# Reshaping a minibinder for the copper chaperone CopZ

The target was the copper chaperone CopZ from Staphylococcus saprophyticus subsp. saprophyticus.

Target sequence: MATETIQVEGMSCDHCKHAVETALTELDGVSTADVSLEAGNVKVDFDDDKVTMPQMKDAIEDQGYDVK

Starting minibinder: SSRRERVEKLLRRVRKAWENAKLGLIGEVRERDESKEELRRYVERRVREIDGIKAKIYERKIKGMFEEDGARIRRMMMMEKERALREVMEVIN

Predicted complex (target, then binder):
Amino acid sequence: MATETIQVEGMSCDHCKHAVETALTELDGVSTADVSLEAGNVKVDFDDDKVTMPQMKDAIEDQGYDVK
Amino acid sequence: SSRRERVEKLLRRVRKAWENAKLGLIGEVRERDESKEELRRYVERRVREIDGIKAKIYERKIKGMFEEDGARIRRMMMMEKERALREVMEVIN
């Protein structure tokens, strides 16, 4: 299990938090995702044998935000 | 297909970005105990702020694209912003 904090630009509301968290947890291998709107990031706990950073980045960006 | 695929992906992401912003604003409007006029002014301000943030992001993403492709992205941004604003205003009214 690994933990990363991903910097994300463009999240501006509680729905934005939910959209990103749901998109990440739907990936096989992601166990938790916790968005901080104030910090502009998401802390992700994941199995690095199952999911990659590019996959998580794409999931976030598919919601319309930008990974720094 | 990689040029076309990149443009279509960005168009989908712009649409999703404004759908998420719209849904967030609707939630805020439903929770606030304010007059309709106060809510309309709030939504106008928030849409303007959100548009500024998204414009900066997508101007970076379209840098280096063919001019006509960038124009499509900008047009989609404007259309989706106007649609989101209209739909949130419908909830207020």

Every structure and binding outcome here was computed, with no laboratory measurement behind it.

## The middle of helices 1 and 2

The first variant combined Ala17Gly with Lys56Ser and was predicted to stabilize the complex. In the binder's first helix, Ala17 had rested against CopZ's Gly64, whereas glycine only grazed that residue and its neighbor Gln63. Losing a methyl group may have eased a close fit against the target's backbone. Binder position 56, in helix 2, had no lasting contact before or after, and the pair alone could not show which swap mattered. Both entered the working design.

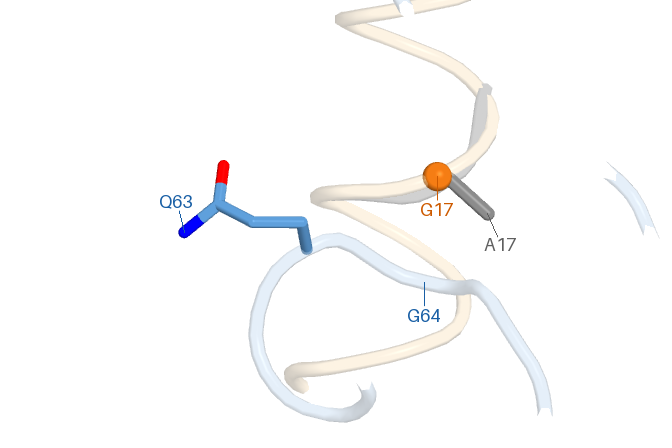
Ala17Gly beside CopZ's Gln63 and Gly64, with the old side chain in gray, the new in orange and target residues in blue. Each close-up shows one of several predicted models, with close polar atoms joined by dashes; the discussion ignores those that don't recur across predictions.

With Lys16Tyr and Ile57Tyr, predicted affinity fell sharply. The binder's Lys16 had leaned on the target's Gln63, which tyrosine hardly reached. In helix 2, Ile57 had nestled against CopZ's Glu9 and Asp66; its replacement kept Asp66 but left Glu9 and hydrogen-bonded to CopZ's Glu61. Some contacts formed elsewhere, but the binder's Arg60 lost its salt bridge to that same Glu9, and Arg13 lost a hydrogen bond to the target's backbone. The bulky rings seemed to have rearranged the interface at a net cost.

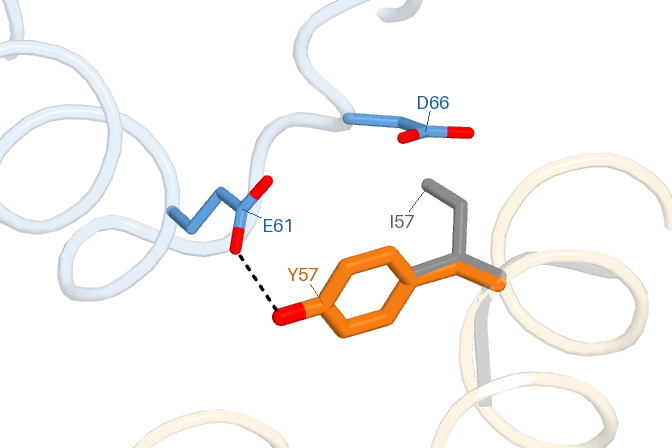
Ile57Tyr near CopZ's Glu61 and Asp66, with the old binder overlaid on the new pose.

Pairing Gly17Ala with Ala55Thr probably made a worse binder, according to the prediction. The restored methyl group settled against the target's Gly64 again, while position 55 in binder helix 2 never engaged CopZ steadily. The result fitted a preference for glycine at 17, although threonine, whose branched side chain tends to suit helices less well than alanine, could also have contributed.

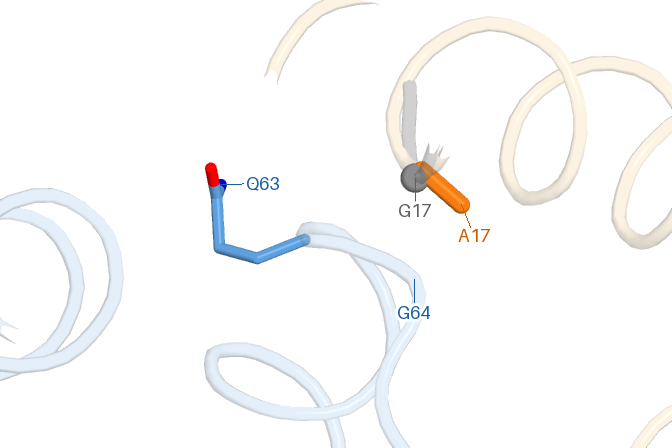
Gly17Ala next to the target's Gln63 and Gly64.

Ile50Tyr with Lys61His, both in helix 2, was predicted to be detrimental to binding. The binder's Tyr50 only skimmed CopZ's Gly10, Ser12 and Gly64. Its Lys61 had formed a salt bridge with the target's Asp66, and histidine offered a hydrogen bond instead. Histidine is shorter and mostly uncharged at neutral pH, so it was plausibly a poorer partner for that acid, though neither swap was tried alone.

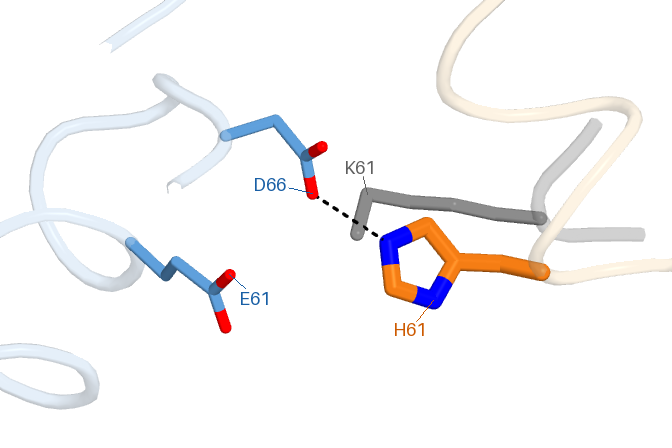
The binder's Lys61His swap with CopZ's Glu61 and Asp66.

With Lys16Tyr and Leu23Asn, both in helix 1, the binder's modelled hold loosened greatly. The contacts did little to explain it: Tyr16 still lay against CopZ's Gln63, and Asn23 met CopZ's His15 as leucine had. Tyr16 had now appeared in two large setbacks, making it a suspect without isolating it.

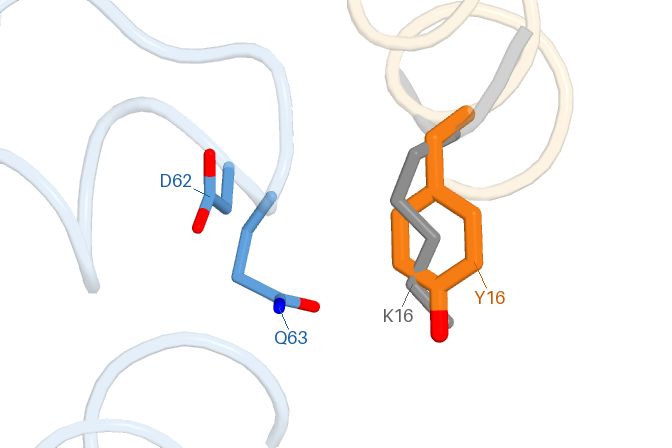
Lys16Tyr alongside the target's Asp62 and Gln63.

## Around the rim of the interface

The single swap Tyr58Phe slightly stabilized the predicted complex and joined the working design. Either ring at this helix 2 position made only glancing contact with CopZ's Gly64. Removing the hydroxyl may have spared a polar group an awkward environment, but no change in contacts accounted for the gain.

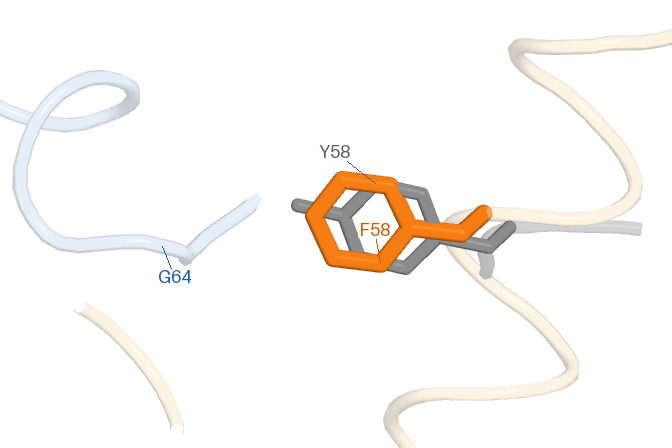
The binder's Tyr58Phe swap near CopZ's Gly64.

The variant carrying Ile53Met and Met79Glu roughly maintained predicted affinity. In binder helix 2, position 53 traded a faint touch on the target's Gly10 for an equally faint one on Ser12. Position 79, in helix 3, had no stable contact in either form. Neither swap added anything substantial to the interface, and neither was kept.

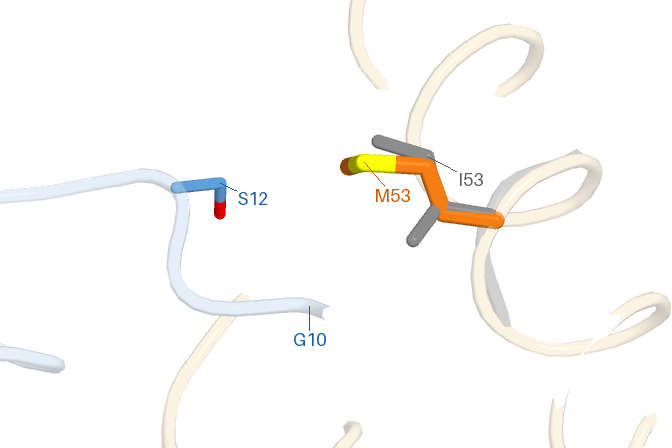
Ile53Met with the target's Gly10 and Ser12.

Gly27Asp with Met76Lys was computed to be a probably neutral change. The new Asp27 in binder helix 1 just reached CopZ's His15, while position 76 in helix 3 remained uninvolved. Elsewhere, the binder's Asn20 lost its hydrogen bond to that histidine, and its Lys61 lost a salt bridge to CopZ's Glu61, without an evident net penalty. The working design stayed as it was.

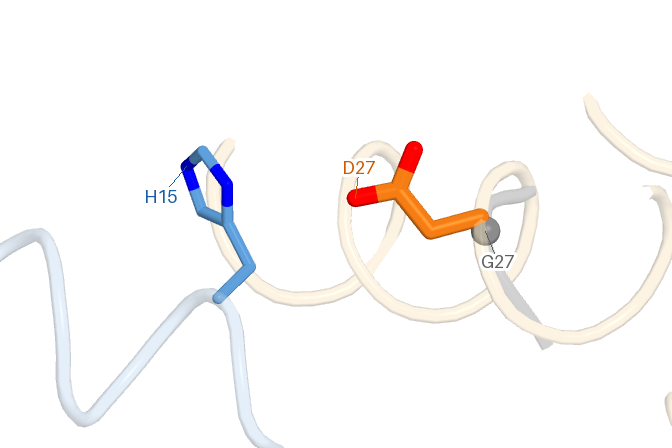
Gly27Asp beside CopZ's His15.

Leu23Thr together with Gly27Asp was predicted to be slightly beneficial, and both swaps were carried forward. Threonine sat against the target's His15 as leucine had, and Asp27 again brushed it. A smaller polar neighbor and a nearby negative charge might suit a histidine, which can form hydrogen bonds and take up a proton. No new bond appeared, however, so that remained an inference.

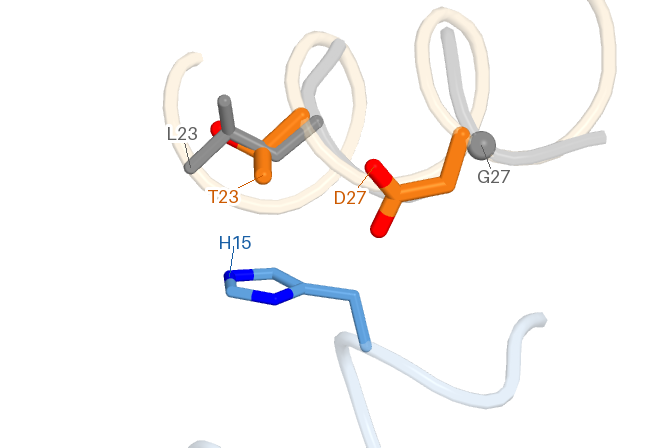
Leu23Thr and Gly27Asp with the target's His15.

With Tyr42Phe and Gly52Lys, the binder's expected grip on CopZ loosened. Neither helix 2 position touched the target consistently before or after, so the contacts offered no explanation. An effect on the binder's own fold was one possibility, and the pair was dropped.

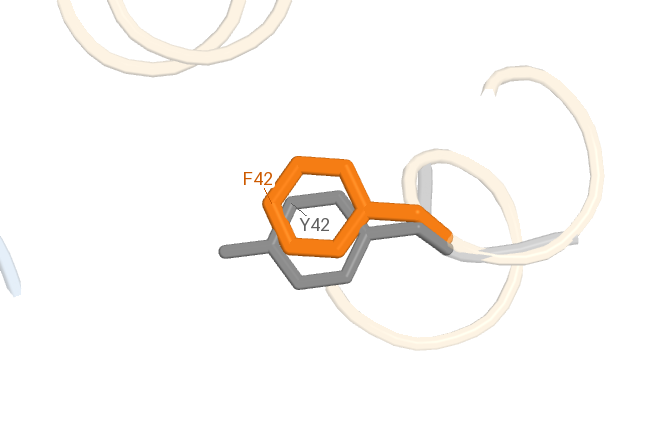
Tyr42Phe, with no target residue close enough to be drawn.

## Facing the acidic patch and Gly64

Arg13Tyr plus Ile53Thr strongly destabilized the modelled complex. From binder helix 1, Arg13 had formed salt bridges with CopZ's Asp58, Glu61 and Asp62 and hydrogen-bonded to the backbone of that glutamate. Tyrosine gave all this up and lay against the target's Gly64 and Tyr65. The binder's Lys9 picked up salt bridges to CopZ's Asp58 and Glu61, but did not rescue the variant.

Because binder position 53 kept the same marginal contact with the target's Gly10, losing the arginine was the likelier cause. Its broad, positively charged tip can engage several clustered acids in a way that a neutral ring cannot.

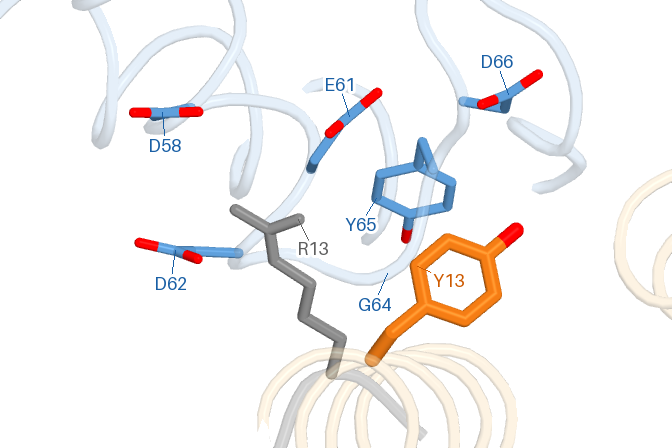
Arg13Tyr among CopZ's Asp58, Glu61, Asp62, Gly64, Tyr65 and Asp66.

For the Lys16Tyr and Lys61Tyr variant, predicted affinity dropped steeply. In the working design, Lys16 rested on CopZ's Gln63, and Lys61 paired with CopZ's Glu61 and Asp66. The variant could not be placed reliably on the target, leaving its new contacts unknown. Removing two positive charges opposite an acidic surface was a plausible cause.

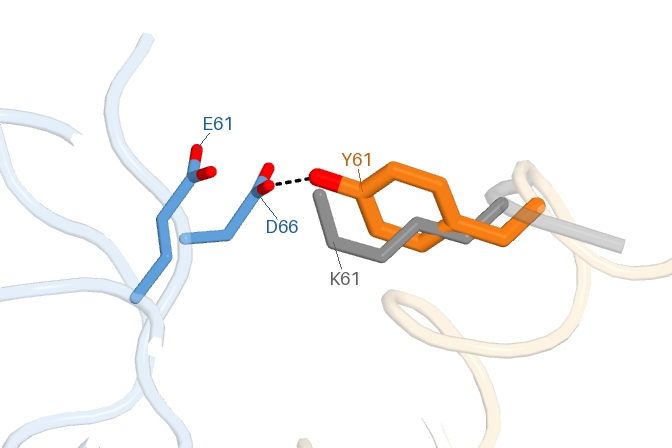
The binder's Lys61Tyr swap with the target's Glu61 and Asp66.

Gly17Ala on its own gave what was probably a worse binder in the calculations. Alanine again pressed against CopZ's Gly64, and in helix 2 the binder's Arg46 lost its hydrogen bond to the backbone of CopZ's Ser12. This isolated a benefit of glycine in the working design. Even one methyl group may have altered how the binder sat, adding contact in one place at the expense of another.

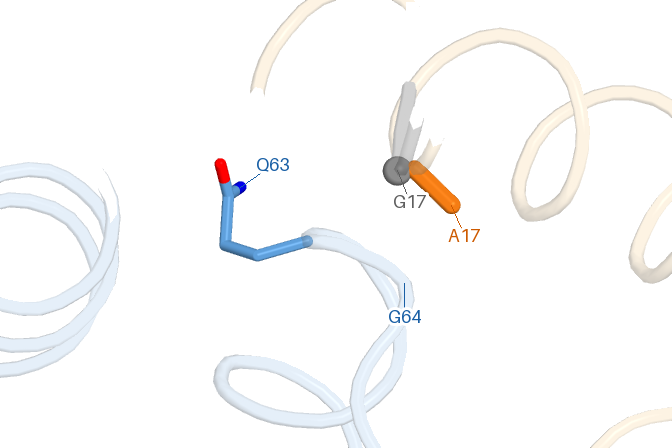
Gly17Ala opposite CopZ's Gln63 and Gly64.

Lys61Arg, also made alone, was expected to harm binding. Arginine preserved the salt bridges to the target's Glu61 and Asp66 but lost lysine's snug fit against the aspartate. The binder's neighboring Arg60 also ended up near CopZ's Lys68, a like charge. Positive charge was apparently not enough here, and lysine's slimmer shape may have mattered too.

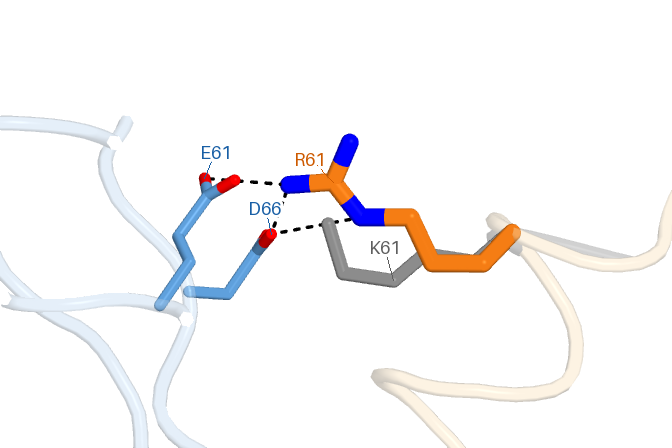
The binder's Lys61Arg swap beside CopZ's Glu61 and Asp66.

With Ile57Lys and Arg60Asn, the computed hold on the target became far looser. The binder's Arg60 had made salt bridges to CopZ's Glu9 and Asp66, whereas the short, neutral asparagine found no steady partner. Lys57 left the target's Glu9, lay along Tyr65 and Asp66, and hydrogen-bonded to the backbone of Gly64. The binder's Arg13 and Lys61 lost contacts as well. A charge placed one helical turn away thus did not recreate the original pairing, though either swap could have driven the decline.

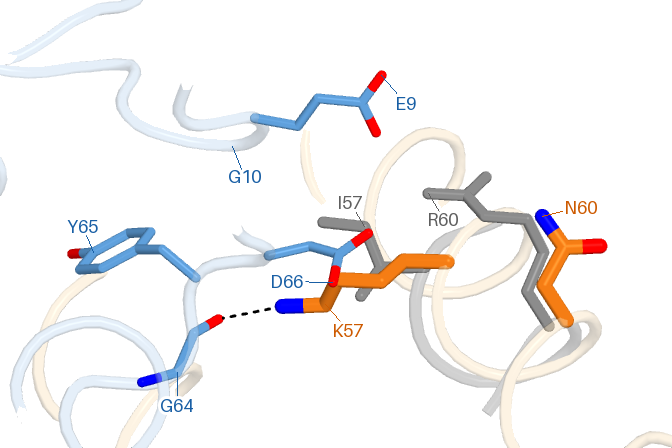
Ile57Lys and Arg60Asn with the target's Glu9, Gly10, Gly64, Tyr65 and Asp66.

Gly17Ala combined with Val47Met left the predicted stability of the complex about unchanged, and was not adopted. Alanine met CopZ's Gly64 as before, while position 47 in binder helix 2 had no persistent target contact with either side chain. Methionine may have offset alanine's cost from within the binder, but the contacts did not show how. The preference for glycine therefore seemed to depend on the surrounding sequence.

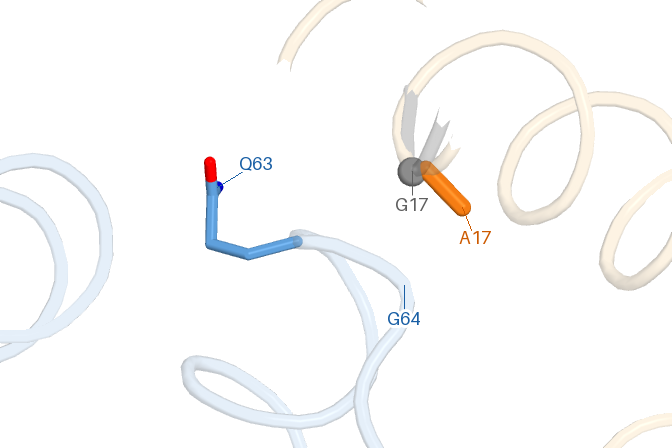
Gly17Ala with the target's Gln63 and Gly64.

## Beside the target's His15

The Thr23Leu and Asp51Asn variant showed a slight decrease in predicted affinity. Leucine kept threonine's contact with CopZ's His15, and position 51 in binder helix 2 had no steady partner either way. Further off, the binder's Arg46 lost its bond to the backbone of CopZ's Ser12, and its Lys61 fitted less closely against CopZ's Asp66. This agreed with a mild preference for threonine at 23, although the second swap clouded the comparison.

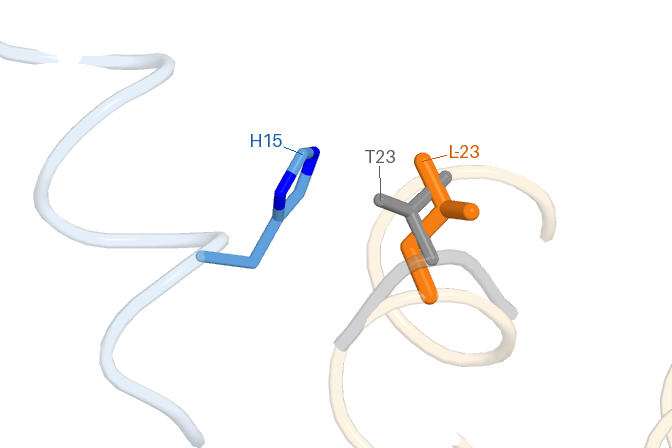
Thr23Leu next to CopZ's His15.

## The whole interface

The best design overall carried Ala17Gly, Leu23Thr, Gly27Asp, Lys56Ser and Tyr58Phe. It was predicted to bind far better than the starting minibinder, with a confidently modelled interface. The main salt bridges and hydrogen bonds were those present at the start, and the gains came from modest changes around them.

Final sequence: SSRRERVEKLLRRVRKGWENAKTGLIDEVRERDESKEELRRYVERRVREIDGIKASIFERKIKGMFEEDGARIRRMMMMEKERALREVMEVIN

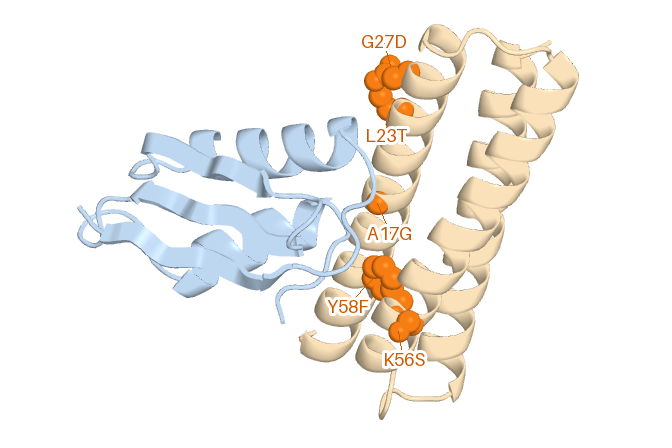
The final complex, with CopZ in pale blue, the binder in pale orange and side chains that differ from the start as orange spheres.

## What CopZ wanted from a binder

The predictions favored well-placed positive charges facing CopZ's acids. The binder's Arg13 engaged the target's Asp58, Glu61 and Asp62; its Arg60 paired with the target's Glu9 and Asp66; and its Lys61 bridged the target's Glu61 and Asp66. At binder position 61, lysine did better even than arginine. Nearby, the binder's Ile57 supplied a compact nonpolar side chain against CopZ's Glu9 and Asp66.

Around those charges, the favored design kept Lys16 against CopZ's Gln63, Asn20 hydrogen-bonded to CopZ's His15 and Gln63 backbone, and Arg46 bonded to the backbone of CopZ's Ser12, although the last two binder residues were never swapped. The predictions generally preferred glycine at binder position 17 and slightly preferred phenylalanine at 58. They also leaned toward Thr23 together with Asp27 beside the target's His15.

They disfavored variants that removed the interface's positive charges or introduced tyrosine at binder positions 13, 16, 50, 57 or 61, though those swaps always came in pairs. Against this surface, the best predicted results came from preserving the charged network and avoiding added bulk in the middle of the interface.